Designing an antibody against a lactoylglutathione lyase relative

The surface this antibody covers is a patch of strands and neighbouring loops, where tyrosine rings lie among acidic and other polar side chains. It belongs to a predicted enzyme related to lactoylglutathione lyase, from Pseudomonadota, and the sequence shown may be one domain of that protein.

Target: MSQHEKLNYVEFGSTDLSATKAFFKAVFGWTFTDYGDQYTAFENQGLDGGFYQSDKVNTVENGGALLVLYSDSLAMTYDKVVNNGGTIVQDTFEFPGGYRFHFTEPSGNEFAVWSKTNS

Starting antibody Fv: VH: QVQLVQSGAEVKKPGASVKVSCKASGYSSLTYLYNWMRQAPGQGLEWMGWISDDDGSTTYADKFQGRVTFTLDTSISTAYMELSRLRSDDTAVYYCARSPAQSYILPGIFFIWGQGTLVTVSS VL: DVVMTQSPLSLPVTLGQPASISCRSSQSLLSSNGFTYLHWYLQKPGQSPQLLIYLASSRYSGVPDRFSGSGSGTDFTLKISRVEAEDVGVYYCMQSLQYPPTFGQGTKLEIK

This is the structural model for those sequences.
Amino acid sequence: MSQHEKLNYVEFGSTDLSATKAFFKAVFGWTFTDYGDQYTAFENQGLDGGFYQSDKVNTVENGGALLVLYSDSLAMTYDKVVNNGGTIVQDTFEFPGGYRFHFTEPSGNEFAVWSKTNS
Amino acid sequence: QVQLVQSGAEVKKPGASVKVSCKASGYSSLTYLYNWMRQAPGQGLEWMGWISDDDGSTTYADKFQGRVTFTLDTSISTAYMELSRLRSDDTAVYYCARSPAQSYILPGIFFIWGQGTLVTVSS
Amino acid sequence: DVVMTQSPLSLPVTLGQPASISCRSSQSLLSSNGFTYLHWYLQKPGQSPQLLIYLASSRYSGVPDRFSGSGSGTDFTLKISRVEAEDVGVYYCMQSLQYPPTFGQGTKLEIK
Repeated sequence: MSQHEKLNYVEFGSTDLSATKAFFKAVFGWTFTDYGDQYTAFENQGLDGGFYQSDKVNTVENGGALLVLYSDSLAMTYDKVVNNGGTIVQDTFEFPGGYRFHFTEPSGNEFAVWSKTNS
Repeated sequence: QVQLVQSGAEVKKPGASVKVSCKASGYSSLTYLYNWMRQAPGQGLEWMGWISDDDGSTTYADKFQGRVTFTLDTSISTAYMELSRLRSDDTAVYYCARSPAQSYILPGIFFIWGQGTLVTVSS
Repeated sequence: DVVMTQSPLSLPVTLGQPASISCRSSQSLLSSNGFTYLHWYLQKPGQSPQLLIYLASSRYSGVPDRFSGSGSGTDFTLKISRVEAEDVGVYYCMQSLQYPPTFGQGTKLEIK
């Protein structure tokens, strides 16, 4: 159930919905509900959300919001990102809470993953 | 694929009420609007309103305001439409259809329809 | 309310031939989000409506590529490149940009 004035849903453009879905399925185990070839929805990933067919994608360079996933094993998630068509755009670095890297999924949307450790 | 299954046909007298159910298969955390349409014999489709499965909020078409009530039982994924003070011109097939509620793009698009429920109002 | 006007209301077609259905809205269906909120449904004999085309030109899952939608603003067309027996039924356009959503009158496609 939605909570008054809380974040509730997130949406991204994708230049290739099939590639985006395959990436998030393989790396993070997401499942999707398709609405034709123009839209796909995901649920229960911290937020519900969707990807829609577009020539515009979300990056930090373009002033977009950075969504950050958590992992218990940064190294394993890093390898899954690279092995499933993701591109590392900021390699692993330390910050006060732990370690983080940034990647783009095959369509070009930028995300980050953080962990408490670099292992 | 999700299916919407509606309750069976009803025969009613003028002045009575009817309650039609619409059950969705499967579970989803996504929010949907359950829309209700009707189709009189040989006629086109007419939108009656919707109910949100998030908080039960409703919107009724002006023509039906005061006579129709939408409810939900989220524990069994079932939406209900009740139409009161029936008249002979309420004879129609009643359809539920579902649209995503949260999407920037998809609201108002009826991707999945129930099979329809014939309500006959006759004296 | 937005008035949706379809033509023709009756469309007899020979198997294998093209068919075209027109839909006109009383006001533009282009949203500020860049999408056009015109949709096409097919109601086959004895069945509920099913979505064919959404957002003017996008085919829904499982819809054969012989169906296409086009148009912008207030004028829209559904085309069937080669009519098959399973295509018989009533075709409805619907707008969902403005409350309340409204349907065209329907176009009955029959094989002659």

All structures and binding effects here are computed estimates that only experiments could confirm. Numbering runs sequentially along each chain, without an antibody numbering scheme. Binder residues are labelled heavy or light, and all others belong to the target. Each candidate is made from, and compared with, the best design so far, called the incumbent.

Candidate 1 is heavy S29T, in CDR-H1. The serine hydrogen bonds to target E43, N44 and D48, and its backbone also bonds to E43. Introducing this change keeps predicted affinity about the same. Threonine retains a hydroxyl and every bond except that to N44, which probably explains the tolerance. The starting design remains the incumbent.

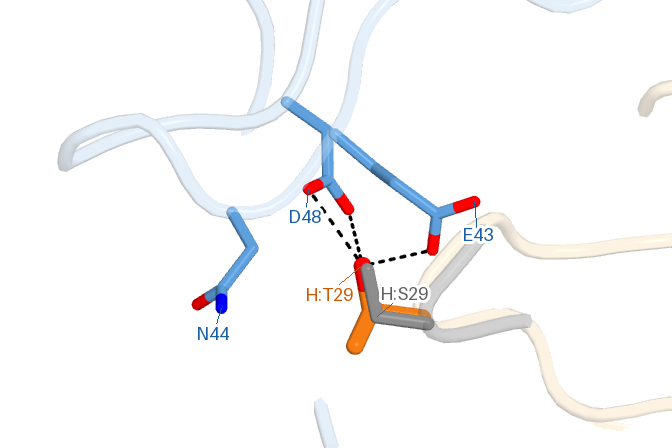
Heavy S29T is shown with the old side chain in gray, the new one in orange, and target E43, N44 and D48 in blue. Each close-up shows one of several predicted models, with close polar atoms joined by dashes; some don't hold up in repeat predictions, and the text doesn't count them.

Candidate 2 is heavy P100R, in CDR-H3, where the proline rests against target Y35. Predicted affinity for this variant goes up, and it becomes the incumbent. Arginine keeps the Y35 contact, lies against Y9 and hydrogen bonds to it, while heavy L30 gains contact with A41. The likely advantage is reach: a long side chain with a polar tip can engage a tyrosine that proline cannot.

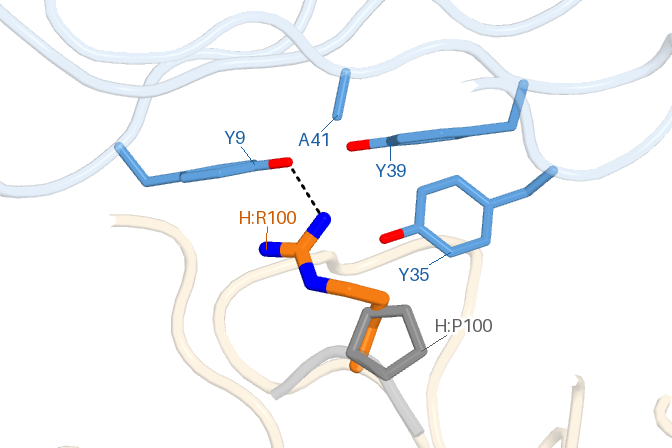
Heavy P100R is shown with target Y9, Y35, Y39 and A41.

Candidate 3 tries heavy S29T on the new incumbent, whose serine still bonds to target E43, N44 and D48. In this binder, the change has no appreciable effect on modelled binding and is not kept. Again only the N44 bond disappears, suggesting that it contributes little.

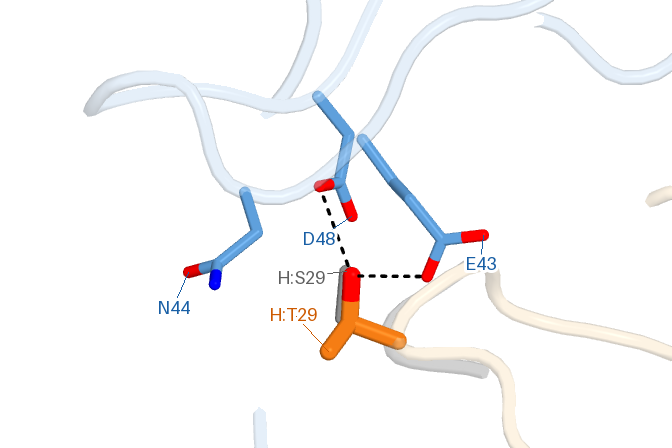
Heavy S29T is shown beside target E43, N44 and D48.

Candidate 4 is light S61N, in CDR-L2, where the serine only grazes target G36. The way I see it, this is a non-event for predicted binding, and the incumbent stays. Asparagine bonds to the backbone of D34 and G36, but heavy Y32 loses its bond to Y35 and light Y60 its contact with G36. The gains and losses may cancel.

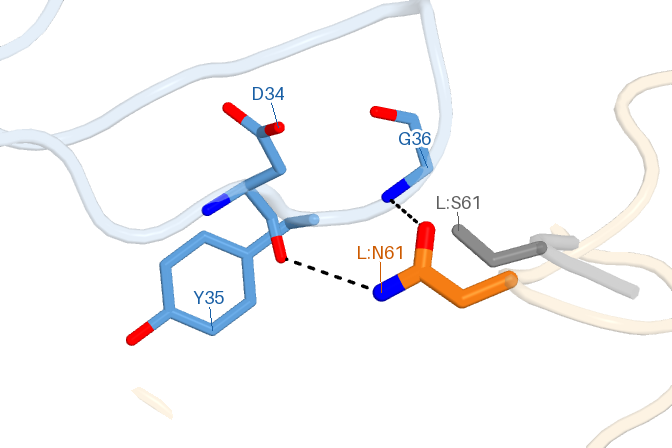
Light S61N is shown with target D34, Y35 and G36.

Candidate 5 is light F35D, in CDR-L1, whose phenylalanine lies against target Y52. Introducing it lowers predicted affinity, so it is dropped. Aspartate finds no lasting partner, heavy S103 loses its packing with Y39, and light Y54 loses its bond to the D37 backbone. Giving up an aromatic contact is a plausible cause, and a negative charge may also suit this acidic surface poorly.

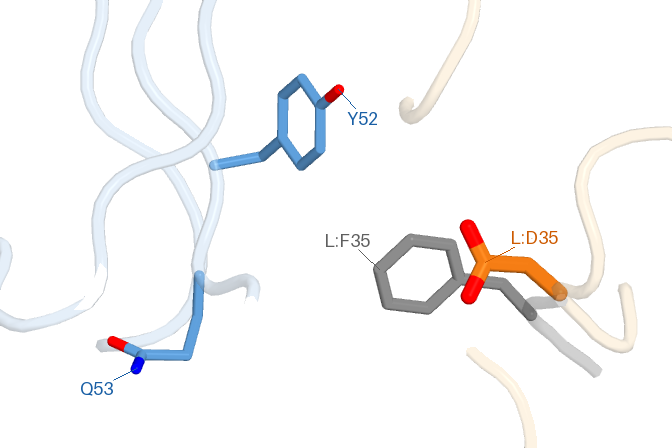
Light F35D is shown with target Y52 and Q53.

Candidate 6 is heavy R100K + light Y54F + light Y60R. The arginine engages target Y9 and Y35. Light Y54, a framework residue, bonds to the backbone of Y35, D37 and Q38 and touches G36 and Q38, while light Y60, in CDR-L2, covers Y35 and G36. Predicted affinity goes down sharply, and the incumbent stays. The complex cannot be placed with confidence, so no new contacts can be read. Phenylalanine lacks the hydroxyl that light Y54 offers the target backbone, which makes that change a suspect, though it is not isolated.

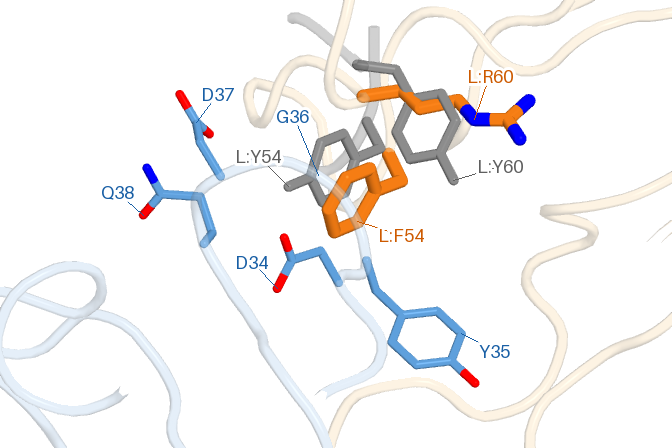
Light Y54F + light Y60R is shown with the target loop from D34 to Q38.

Candidate 7 is heavy D54T, in CDR-H2. The aspartate sits against target S2 and bonds to its side chain and backbone. In this binder, the change leaves computed binding about the same and is not kept. Threonine only brushes S2, and the bond from heavy Y32 to Y35 also goes. Chain ends are often mobile, so holding S2 may be worth little.

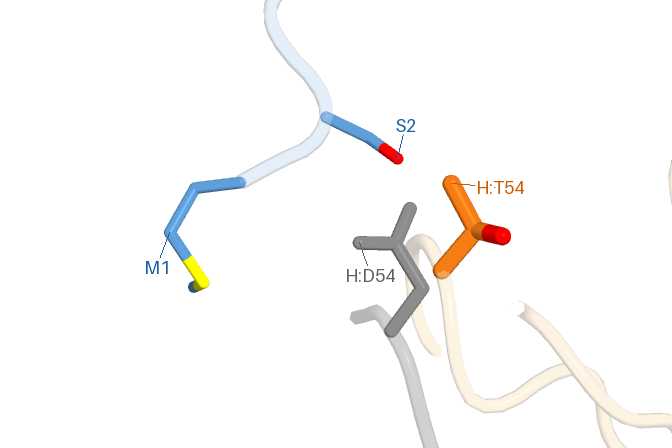
Heavy D54T is shown with target M1 and S2.

Candidate 8 is heavy Y32F, in CDR-H1, where the tyrosine hydrogen bonds to target Y35. I read this as roughly neutral for predicted binding, and the incumbent stands. Without its hydroxyl, the ring hardly meets Y35, and heavy L30 loses contact with A41. The bond seems dispensable, perhaps because water can satisfy these groups about as well.

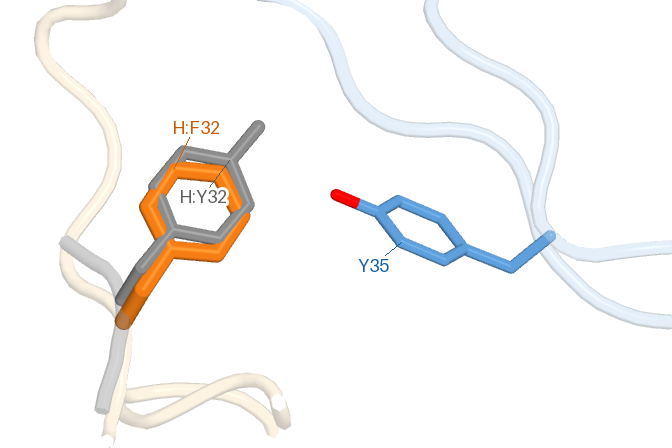
Heavy Y32F is shown with target Y35.

Candidate 9 is heavy Y104H + heavy I105V + light S58A. In CDR-H3, the tyrosine's backbone bonds to target E11 and the isoleucine nestles against Y39 and Y52. In CDR-L2, the serine touches Q38. Introducing these changes raises predicted affinity, and all three pass into the new incumbent. Histidine keeps the backbone bond, adds a side-chain bond to E11 and meets Y52, while valine and alanine preserve the earlier contacts. Histidine donating to a carboxylate is an attractive explanation, but the credit belongs to the set.

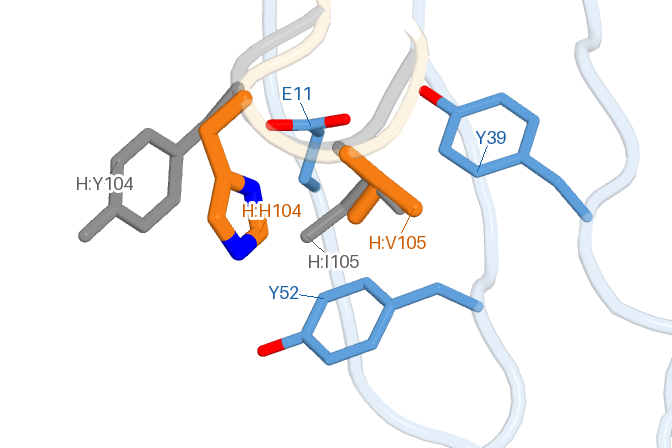
Heavy Y104H + heavy I105V is shown with target E11, Y39 and Y52.

Candidate 10 is heavy H104P. The histidine bonds to target E11 through both backbone and side chain, and touches Y52. Predicted affinity falls steeply, so histidine stays. Proline merely rests against E11. Elsewhere, heavy Q102 gains a bond to D48 while heavy S29 loses its own, heavy S103 shifts its packing from Y39 to Y9, and heavy L30 leaves A41. Proline has neither a backbone NH nor a side-chain donor, so it probably releases E11 and distorts the loop as well.

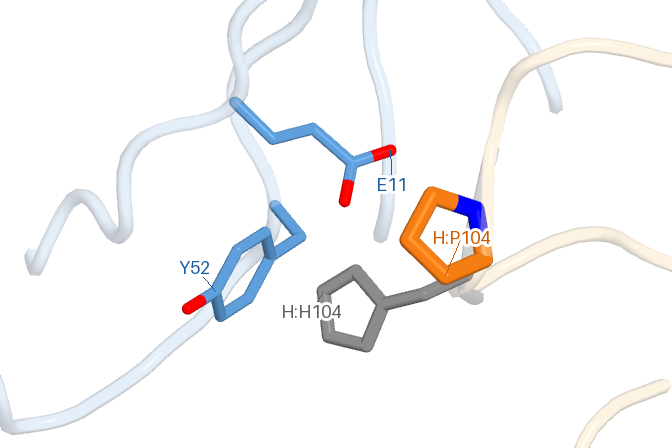
Heavy H104P is shown with target E11 and Y52.

Candidate 11 is heavy R100P + heavy S103A + light A58S. The arginine bonds to target Y9 and touches Y35, the CDR-H3 serine bonds to E11 and Y39, and the alanine touches Q38. In this binder, the combination greatly impairs modelled binding and is discarded. Heavy P100 and heavy A103 still meet Y35 and Y39 respectively, but the hydrogen bonds are gone. Light S58 scarcely reaches Q38, though heavy H104 gains packing with E11. Losing arginine probably hurts, given candidate 2, but the shares cannot be separated.

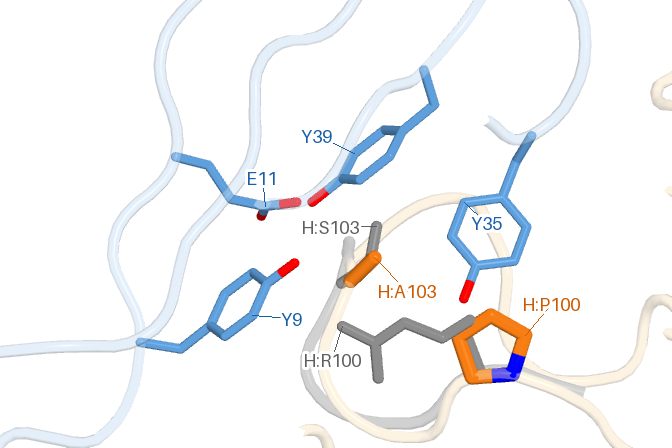
Heavy R100P + heavy S103A is shown with target Y9, E11, Y35 and Y39.

Candidate 12 is light Y60F, whose tyrosine lies over target Y35 and G36. As I see it, predicted binding is essentially unmoved, and the incumbent remains. Phenylalanine keeps G36 but loses Y35, and heavy H104 gains packing with E11. The hydroxyl here appears unnecessary.

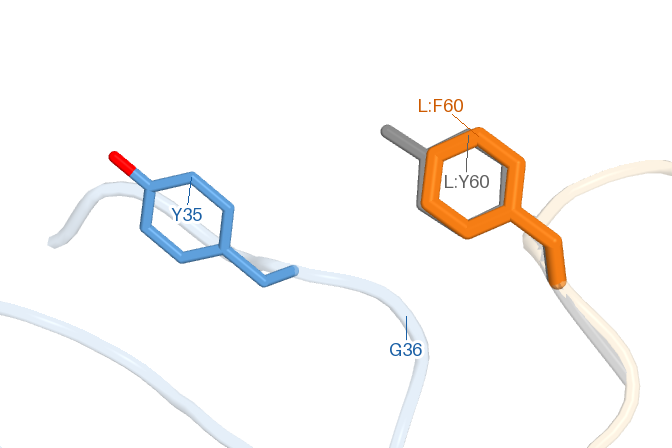
Light Y60F is shown with target Y35 and G36.

Candidate 13 is heavy S29Y + heavy R100Y + light S61H. Heavy S29 bonds to target E43, N44 and D48, the arginine engages Y9 and Y35, and light S61 skims G36. Introducing the set lowers predicted affinity, and it is dropped. Heavy Y100 still bonds to Y9 and fits against Y9, Y35 and A41, while light H61 bonds to the D34 and G36 backbone. However, heavy Y29 keeps only its backbone bond and some packing with E43, and heavy L30 loses A41. The missing serine bonds may outweigh the additions, although no change is tested alone.

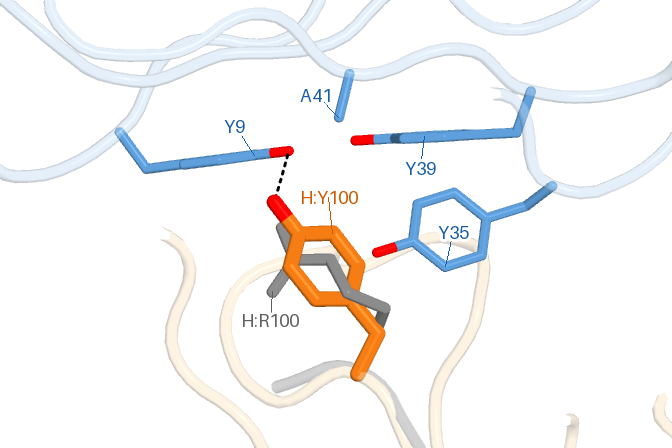
Heavy R100Y is shown with target Y9, Y35, Y39 and A41.

Candidate 14 is heavy S28N + heavy V105A + light Y60Q. The CDR-H1 serine bonds to target E43, the valine touches Y39 and Y52, and the tyrosine covers Y35 and G36. Predicted affinity goes far down, and the incumbent holds. Asparagine bonds to T33 and only leans on E43, alanine keeps Y39 but loses Y52, and glutamine trades ring packing for a bond to the G36 backbone. Heavy S29 also loses D48. Thinner packing and a disturbed hold on the acidic residues could both contribute.

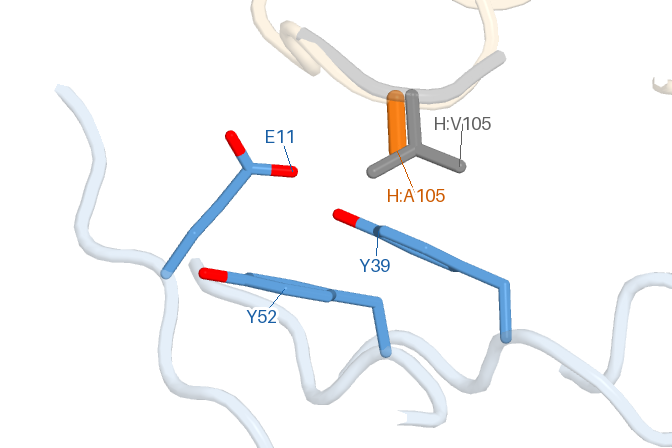
Heavy V105A is shown with target E11, Y39 and Y52.

Candidate 15 returns to heavy S29T, with the serine again bonded to target E43, N44 and D48. In this binder too, the change has little effect on computed binding, and serine stays. Threonine gives up only N44, consistent with either small hydroxyl side chain serving here.

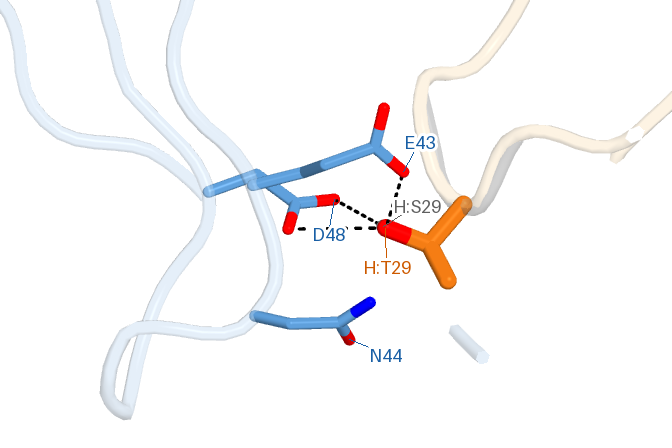
Heavy S29T is shown near target E43, N44 and D48.

Candidate 16 is heavy T31I, in CDR-H1, where the threonine has no persistent contact with the target. The way I see it, this is a gain for predicted binding, and it becomes the incumbent. Isoleucine makes only glancing contact with S2 and N8, so the contacts do not explain the improvement.

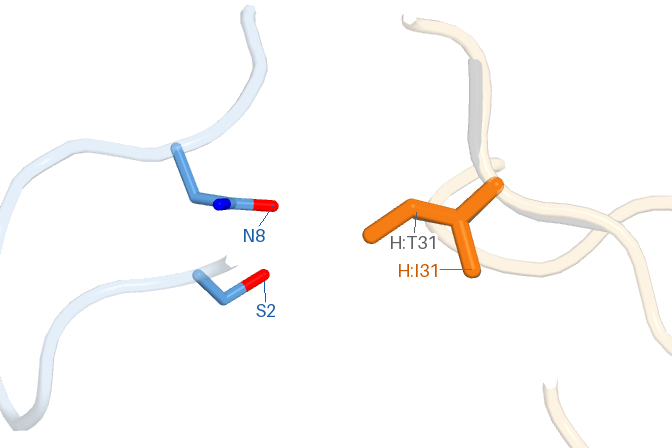
Heavy T31I is shown with target S2 and N8.

The best design overall is candidate 16, carrying heavy T31I + heavy P100R + heavy Y104H + heavy I105V + light S58A. It is predicted to bind far better than the start, and its interface is modelled with confidence.

Final design: VH: QVQLVQSGAEVKKPGASVKVSCKASGYSSLIYLYNWMRQAPGQGLEWMGWISDDDGSTTYADKFQGRVTFTLDTSISTAYMELSRLRSDDTAVYYCARSRAQSHVLPGIFFIWGQGTLVTVSS VL: DVVMTQSPLSLPVTLGQPASISCRSSQSLLSSNGFTYLHWYLQKPGQSPQLLIYLASARYSGVPDRFSGSGSGTDFTLKISRVEAEDVGVYYCMQSLQYPPTFGQGTKLEIK

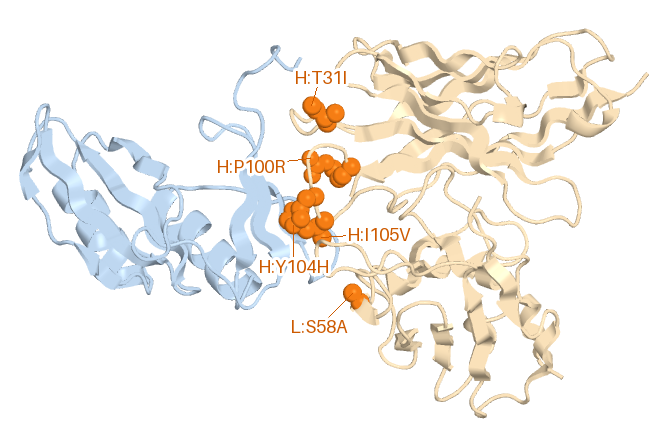
The whole final complex is shown with the target in pale blue, the binder in pale orange, and side chains that differ from the start as orange spheres.

The predictions favor a CDR-H3 that combines hydrogen bonding with packing against the target's tyrosines. That means a long donor such as arginine at heavy 100 to reach Y9, and a backbone NH at heavy 104 for E11. Histidine at heavy 104, serine at heavy 103 for E11 and Y39, and a branched hydrophobic residue at heavy 105 for Y39 and Y52 all fit this picture, though their support comes largely from combined changes. Heavy Q102, heavy L106 and heavy F111 also line the interface but are never varied.

Around that centre, the predictions favor a small hydroxyl side chain at heavy 29 for E43 and D48, isoleucine at heavy 31, and a ring at light 35 against Y52. More tentatively, they favor keeping tyrosine at light 54 and an aromatic residue at light 60 along the target's Y35 loop. Heavy 32, heavy 54 and light 61 tolerate the changes tried. The predictions argue against proline at heavy 100 or heavy 104, aspartate at light 35, and combinations that strip away bonds to the target's acidic residues or packing against its tyrosines, even when new contacts appear elsewhere.